# Tuning a Nanobody Against Phenol Hydroxylase, One Change at a Time

The target is phenol hydroxylase from Acinetobacter, or possibly one domain of it, and the binder is a nanobody of 122 residues.

Target sequence: MPVVSYQSNYVGQVRDSQDQFNGHQLLFIEWLGHFSIASPIAVLVKPEMTFQNLIDQVLAASSFVNVDDWKNIDWSKVKWTHFKKSMIVELNSSLAQAGISHKSMLTFETPALTGI

Starting binder sequence: DVQLVESGGGSVQAGGSLRLSCAASGRSIINFVVAWFRQAPGKEREFVVAISTSSGRTSYADSVKGRFTISVDNAKDTVYLQMNSLKPEDTAVYYCAAVELTPDPYLEFQYWGLGTQVTVSS

Modelled complex:
Amino acid sequence: MPVVSYQSNYVGQVRDSQDQFNGHQLLFIEWLGHFSIASPIAVLVKPEMTFQNLIDQVLAASSFVNVDDWKNIDWSKVKWTHFKKSMIVELNSSLAQAGISHKSMLTFETPALTGI
Amino acid sequence: DVQLVESGGGSVQAGGSLRLSCAASGRSIINFVVAWFRQAPGKEREFVVAISTSSGRTSYADSVKGRFTISVDNAKDTVYLQMNSLKPEDTAVYYCAAVELTPDPYLEFQYWGLGTQVTVSS
């Protein structure tokens, strides 16, 4: 059976959106209300990363840990937003399951901590 | 380690063009992601564009898509940003950043240039 008849040149000429930088997607993460170093960090992350892994592996290795308030964060009370829309975060949910996509801005807020 | 030096910034009237260069030294930047970021005074740093130096895959911010083109010359370890149809809102310091692309679950841009100023007057 000739494979050419139904696997011709119609197949997936443009598949560049499937693999964002070797499976990574660009993510910007901002800690709201911490003005002296409040620039978003920029990272490449796998979409299957959970929010718990994001906290433990990405944020804990970032410059955010140098802010005095870092040691006082209660992650159970953190408010999360995606492009300025509030979201409810399940820490065991992946970024993909939460709708976090390539080039997303993710913001977390620690209401009891002011960062002044 | 990798050292990045931007060049090609300057002043131009709206509608004009500039070409930025990001020259890498220290190590080859093959198999890296190289990106341009920009920051205007009083604003947060903003992603502009990224390229995989091995695959040539690119990703552009919506605000620059169709006007900016990124490319790489692996023989020179240099990444270029062609900026056309410039607008006053493109005024910023442009930073080149890079990260080696590994299987790790996350990668942080750890190499940064000092930036080059782009000013677009109306």
């Amino acid at each position: 059976m000739p494979v050419v008849s139904y696997q011709s040149n119609y197949v997936g000429q443009v598949r560049d959106s499937q693999d964002q930088f070797n499976g990574h997607q660009l993510l910007f993460i901002e800690w709201l209300g911490h003005f002296s170093i409040a620039s978003p960090i920029a990272v490449l992350v796998k979409p299957e990363m959970t929010f718990q892994n994001l906290i433990d592996q990405v944020l804990a290795a970032s410059s955010f840990v140098n802010v005095d308030d870092w040691k006082n964060i209660d992650w159970s009370k953190v408010k999360w937003t995606h492009f300025k829309k509030s979201m409810i975060v399940e820490l065991n949910s992946s970024l993909a399951q939460a709708g976090i996509s390539h080039k997303s801005m993710l913001t977390f807020e620690t209401p009891a901590l002011t960062g002044i | 380690d990798v050292q990045l030096v931007e060049s090609g910034g300057g002043s131009v009237q709206a509608g004009g063009s500039l070409r930025l260069s990001c020259a890498a030294s220290g190590r080859s930047i093959i198999n890296f992601v190289v990106a341009w970021f920009r920051q205007a005074p009083g604003k947060e740093r903003e992603f502009v564009v990224a390229i995989s130096t091995s695959s040539g895959r690119t990703s552009y911010a919506d605000s620059v898509k169709g006007r900016f083109t990124i490319s790489v010359d692996n023989a020179k370890d240099t990444v270029y940003l062609q900026m056309n149809s410039l607008k006053p809102e493109d005024t910023a310091v442009y930073y080149c950043a890079a990260v080696e692309l590994t299987p790790d679950p996350y990668l942080e841009f750890q190499y940064w240039g000092l930036g080059t100023q782009v000013t677009v007057s109306s």

Structures and outcomes alike come from computation, not measurement, so treat every effect below as likely but unverified.

The site on the target is mostly greasy strand, with L26, F28, A42, V43, L44 and V45 lined up beside a helix carrying Q57, V58 and A61. Polar and charged residues, including Q20, H24, K46, H102 and K103, surround it, with F21 among them. The binder's third loop, CDR3, lay along the strand in the starting model, while CDR1, CDR2 and part of the framework covered F21, L26, F28 and K103.

Each step changed the parent, meaning the best design so far. A variant predicted to bind better became the new parent; any other was set aside.

## Step 1: S to W at position 59

Mutant S to W at position 59; target binding was predicted to be diminished. In the parent, S59 in CDR2 rested against the target's F21 and hydrogen-bonded to its H102. The model found no reliable placement for W59, so its contacts are unknown. A likely reason is size: W is far bulkier than S and lacks its small hydroxyl. The parent stayed.

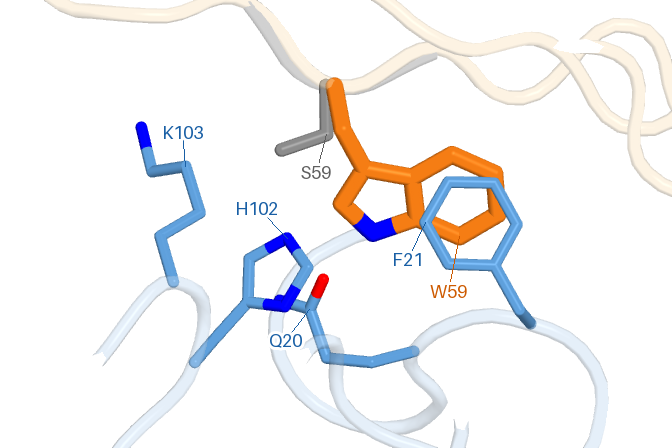
S to W at position 59, laid onto the earlier design's pose, near Q20, F21, H102 and K103, with the old side chain gray, the new one orange and target residues blue. Throughout, dashed lines are the polar contacts of just the one model drawn; the text counts only contacts that most of the models share.

## Step 2: T to D at position 102

Predicted binding verdict, T to D at position 102 in the binder: worsened. T102 in CDR3 had only loose contact with the target's N22 and H24. D102 gave no dependable pose. The change put a negative charge where a neutral side chain had been, and perhaps nothing nearby compensated for it. The parent was kept.

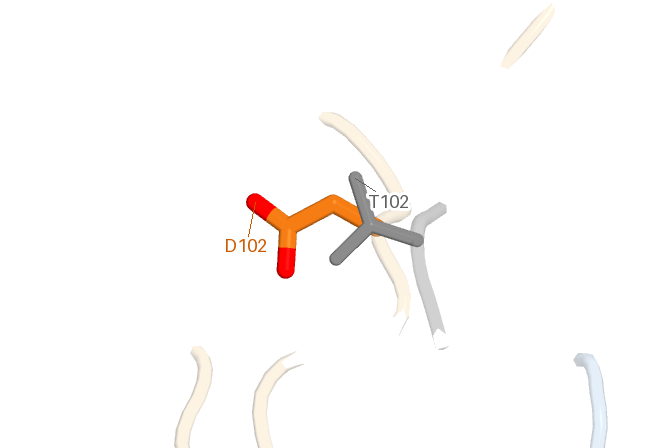
T to D at position 102, with no target residue close enough to be drawn.

## Step 3: Y to M at position 106

Swapped into the parent, the Y to M change at position 106 was predicted not to alter binding to the target. Y106 in CDR3 sat against V45, M49, Q57 and V58, and its side chain hydrogen-bonded to the backbone of Q57. M106 lost that bond and the contacts with M49 and Q57, but kept V45 and V58 and added V43. M is also large and hydrophobic, which may be why the exchange evened out. With no gain, the parent stayed.

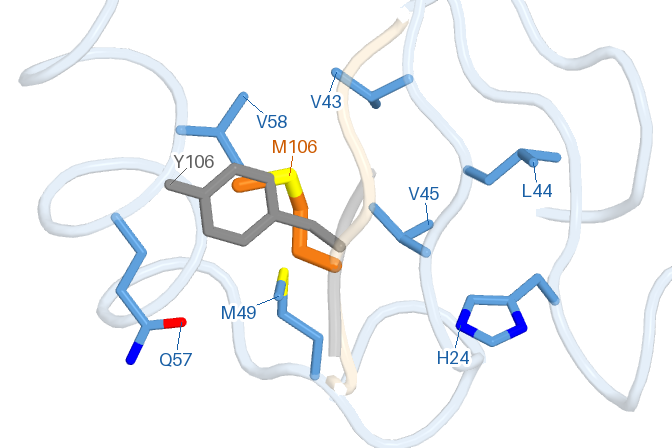
Y to M at position 106, near H24, V43, L44, V45, M49, Q57 and V58.

## Step 4: V to I at position 33

Following V to I at position 33, this binder was predicted to bind the target more weakly. V33 in CDR1 nestled against the target's F21 and L44. I33 adds just one carbon and stays hydrophobic, yet no trustworthy pose emerged. Perhaps there was little room for extra bulk. The parent was unchanged.

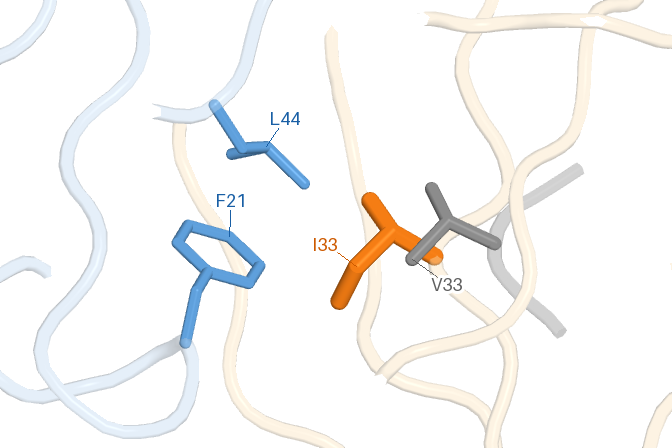
V to I at position 33, near F21 and L44.

## Step 5: L to F at position 101

In terms of predicted binding, L to F at position 101 was a step backward from the parent. L101 in CDR3 touched the target's F21 and N22. F101 could not be placed with confidence, so the model shows no replacement contacts. The larger, rigid ring may have fitted less well than L. The parent stayed.

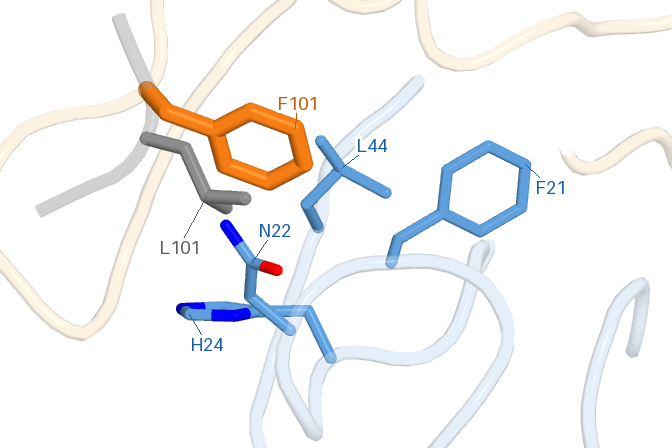
L to F at position 101, near F21, N22, H24 and L44.

## Step 6: P to E at position 105 and Y to F at position 106

With P to E at position 105 and Y to F at position 106, the association of this binder with the target was predicted to improve. Both positions are in CDR3. P105 paired backbone to backbone with the target's K46, and E105 kept that pairing. F106 held the same four neighbors as Y106, namely V45, M49, Q57 and V58, but gave up the hydrogen bond to the backbone of Q57. E also brings a negative charge near the positive K46, which may have helped, though no direct side-chain contact was modelled. The two changes came together, so neither can be credited alone. This design became the new parent.

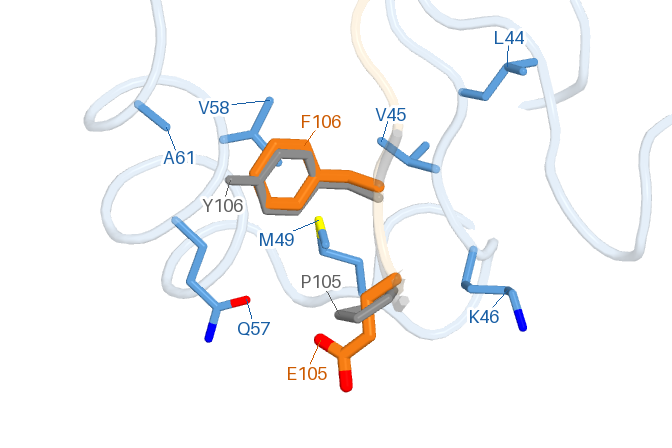
P to E at position 105 and Y to F at position 106, near L44, V45, K46, M49, Q57, V58 and A61.

## Step 7: F to T at position 106

Mutant F to T at position 106; target binding was predicted to be greatly diminished. F106 had covered V45, M49, Q57 and V58. T is smaller and more polar, but the variant had no reliable pose, so the contacts cannot explain so large a drop. The parent from step 6 remained.

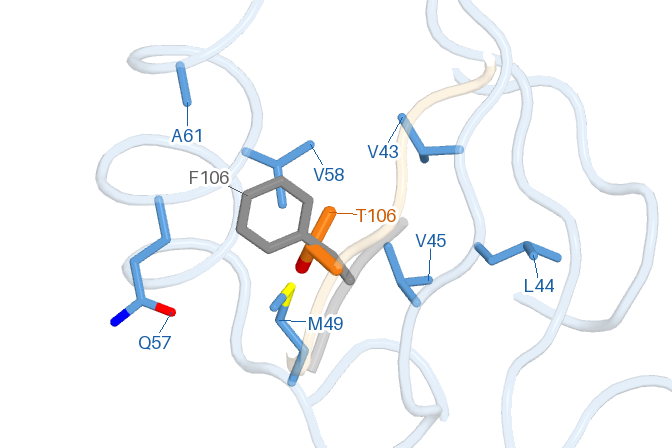
F to T at position 106, near V43, L44, V45, M49, Q57, V58 and A61.

## Step 8: F to N at position 109

Predicted binding verdict, F to N at position 109 in the binder: much worsened. F109 in CDR3 lay against the target's L26 and A42 and paired with A42 through the backbone. N109 yielded no dependable pose. A polar side chain is a poor substitute for an aromatic ring among hydrophobic neighbors, which probably contributed. The parent was kept.

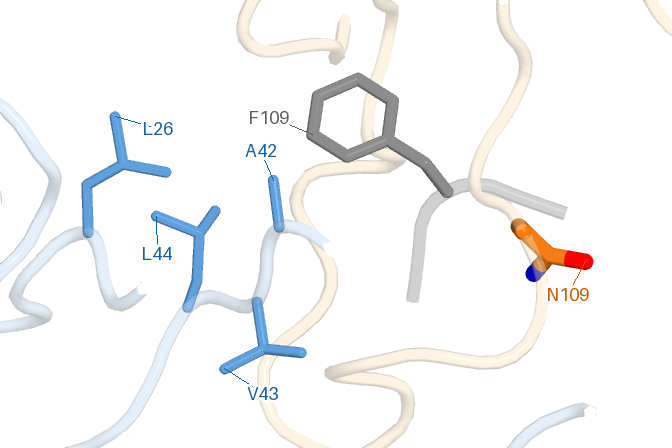
F to N at position 109, near L26, A42, V43 and L44.

## Step 9: A to K at position 50

Swapped into the parent, the A to K change at position 50 was predicted to impair binding to the target severely. A50 in CDR2 only grazed the target's F21 and L26. K50 had no confident placement. Its long, charged side chain probably suited those hydrophobic neighbors badly. The parent stayed.

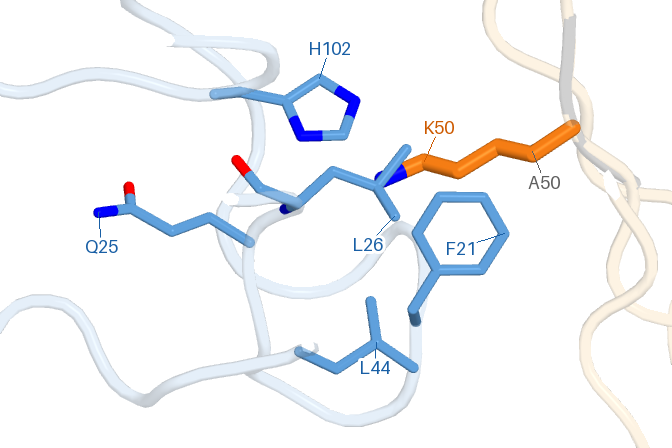
A to K at position 50, laid onto the earlier design's pose, near F21, Q25, L26, L44 and H102.

## Step 10: V to N at position 33

Following V to N at position 33, this binder was predicted to bind the target far more weakly. This was the CDR1 position from step 4, where V33 still met F21 and L44. N is close to V in size but polar, so the likely problem was a loss of hydrophobic character. No trustworthy pose was available to check this. The parent was unchanged.

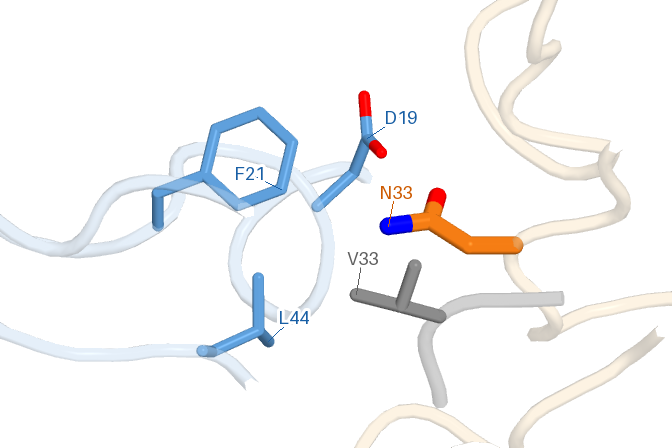
V to N at position 33, near D19, F21 and L44.

## Step 11: F to L at position 109

In terms of predicted binding, F to L at position 109 was a step backward from the parent. F109 offered the same contacts as in step 8: packing on L26 and A42, plus backbone pairing with A42. L109 is hydrophobic too, but smaller and not aromatic, which may account for the loss. Its pose was unreliable, so this remains a guess. The parent stayed.

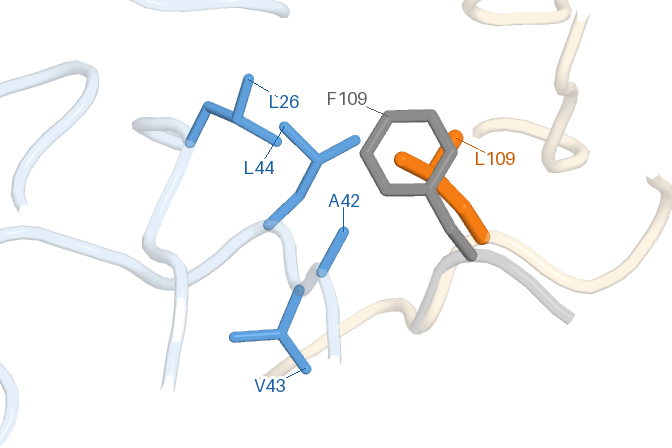
F to L at position 109, near L26, A42, V43 and L44.

## Step 12: S to P at position 59

With S to P at position 59, the association of this binder with the target was predicted to deteriorate. S59 touched F21 and H102 and hydrogen-bonded to H102. P has no side-chain group that could make such a bond, a plausible reason for the decline, although P59 was not confidently placed. The parent was kept.

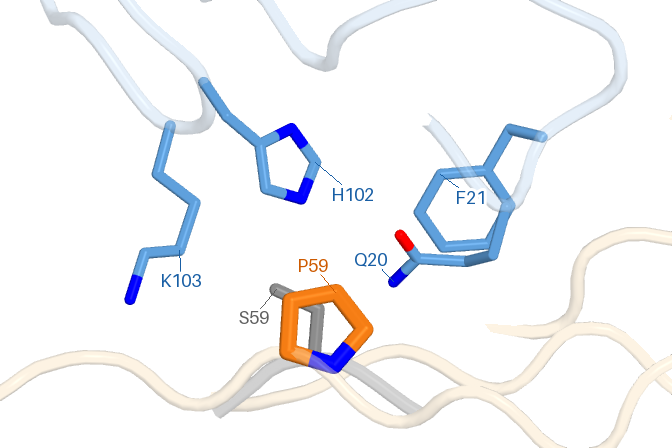
S to P at position 59, near Q20, F21, H102 and K103.

## Step 13: L to N at position 107

Mutant L to N at position 107; target binding was predicted to be enhanced. L107 in CDR3 leaned on the target's H24 and L44 and paired with L44 through the backbone. N107 kept the pairing but lost the side-chain packing. Elsewhere, the binder's R45 gained a hydrogen bond to the backbone of P40, and L101 reached H24, while S59 lost its packing on H102. The gains elsewhere may have outweighed the losses; the contacts at 107 alone do not explain the result. This design became the new parent.

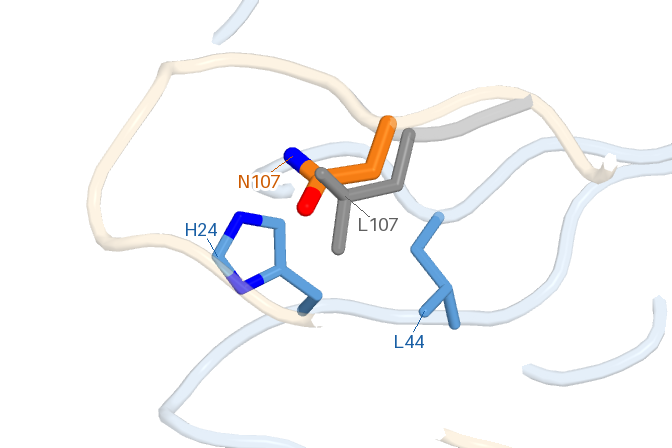
L to N at position 107, near H24 and L44.

## Step 14: S to H at position 59

Predicted binding verdict, S to H at position 59 in the binder: much worsened. S59 touched F21 and hydrogen-bonded to H102. H59 lay against Q20 and F21 but lost the bond to H102. Nearby, S52 let go of F21 and Y60 lost its backbone hydrogen bond to K103, while F37 gained L26 and F109 gained L44. The bulkier ring probably disturbed this edge of the interface. The parent stayed.

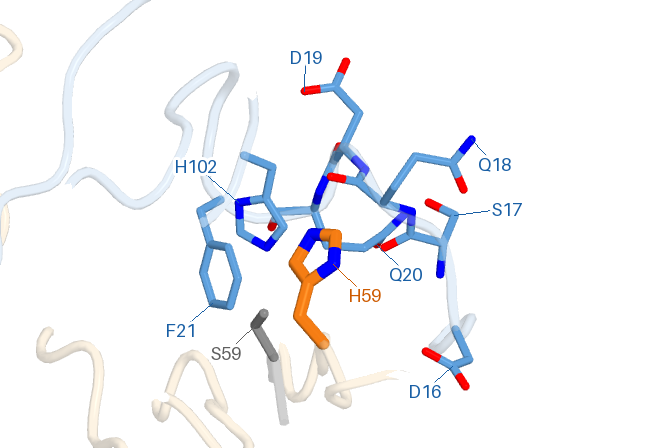
S to H at position 59, near D16, S17, Q18, D19, Q20, F21 and H102.

## Step 15: E to L at position 108

Swapped into the parent, the E to L change at position 108 was predicted to boost binding to the target strongly. E108 in CDR3 had packed only on V43. L108 kept V43 and added A61 and S62, while F106 also reached V43 and F109 reached L44. Replacing a charged side chain with a hydrophobic one likely suited this greasy patch. This design became the new parent.

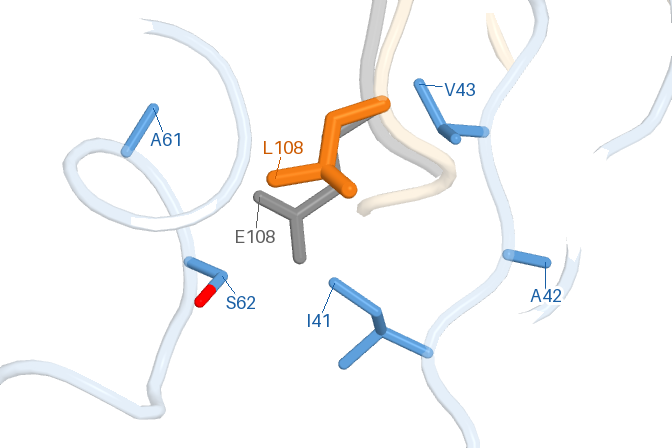
E to L at position 108, near I41, A42, V43, A61 and S62.

## Step 16: L to S at position 101

Following L to S at position 101, this binder was predicted to bind the target as strongly as before. L101 had touched F21, N22 and H24; the small, polar S101 held no steady contact, and F109 lost L44. These losses would suggest weaker binding, so the contacts do not explain the tie. The parent was kept.

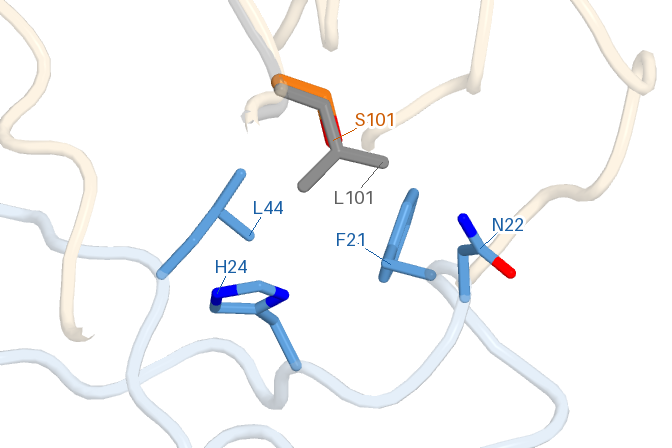
L to S at position 101, near F21, N22, H24 and L44.

## Step 17: F to G at position 106

In terms of predicted binding, F to G at position 106 was neither a gain nor a loss relative to the parent. F106 had spread over V43, V45, M49, Q57, V58 and A61, whereas G106, with no side chain, made only faint contact. L108 gave up V43 and A61 for I41, F109 gained V43, and E105 hydrogen-bonded to N53. Those new contacts may have compensated. The parent stayed.

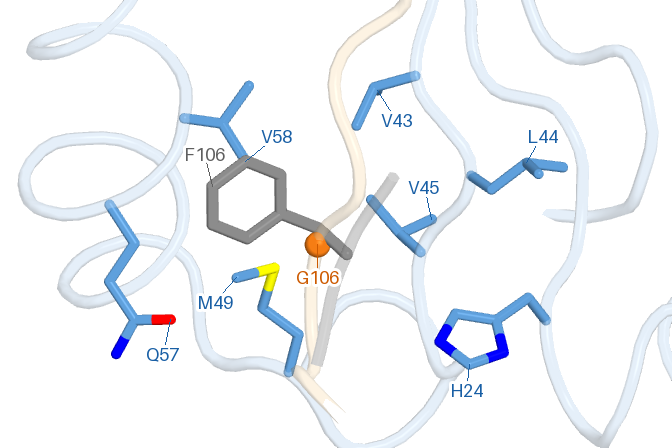
F to G at position 106, near H24, V43, L44, V45, M49, Q57 and V58.

## Step 18: T to S at position 102 and F to L at position 109

With T to S at position 102 and F to L at position 109, the association of this binder with the target was predicted to deteriorate sharply. S102 stayed on the fringe, near N22 and H24. L109 kept its backbone pairing and packing with A42 but lost L26 and L44. R45 also lost its bond to P40, though L108 gained I41. The smaller side chain at 109 may have mattered, as in step 11, but the paired changes leave the blame unsettled. The parent was kept.

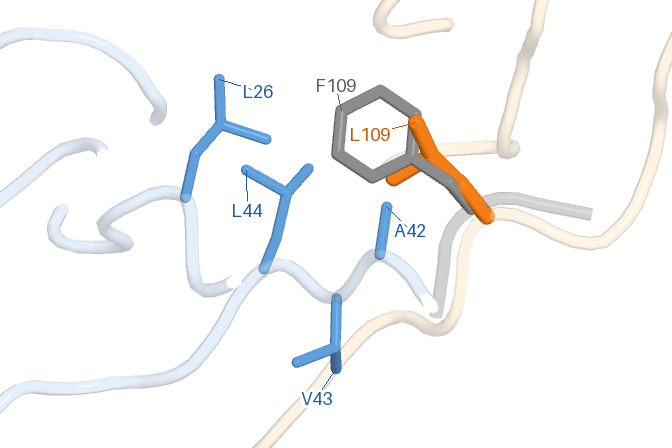
T to S at position 102 and F to L at position 109, near L26, A42, V43 and L44.

## The final design

The best design was therefore the parent from step 15, predicted to bind far better than the start. It carries E105, F106, N107 and L108, all in CDR3.

Final binder sequence: DVQLVESGGGSVQAGGSLRLSCAASGRSIINFVVAWFRQAPGKEREFVVAISTSSGRTSYADSVKGRFTISVDNAKDTVYLQMNSLKPEDTAVYYCAAVELTPDEFNLFQYWGLGTQVTVSS

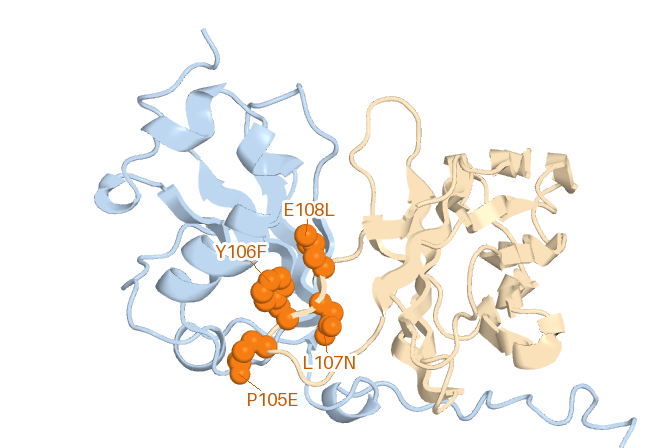
The whole final complex, with the target pale blue, the binder pale orange and the side chains that differ from the start shown as orange spheres.

## What this target wants from a binder

The predictions favor a CDR3 that pairs with the strand through its backbone and offers hydrophobic side chains to L26, A42, V43, L44 and A61. Position 109 calls for F: both N and L fared worse there. Position 108 favors L over a charged E. At 107, N was preferred to L, while E105 and F106 are supported only as a pair.

Position 106 resists a simple rule. M matched Y and G matched F, each in its own parent, yet T did badly. At 101, S matched L but F did not, so added bulk looks riskier than lost contact.

Around F21, the predictions favor a compact hydrophobic V at 33 and a small S at 59, where it can also bond to H102; W, P and H all fell short. They also advise against K at 50 and D at 102.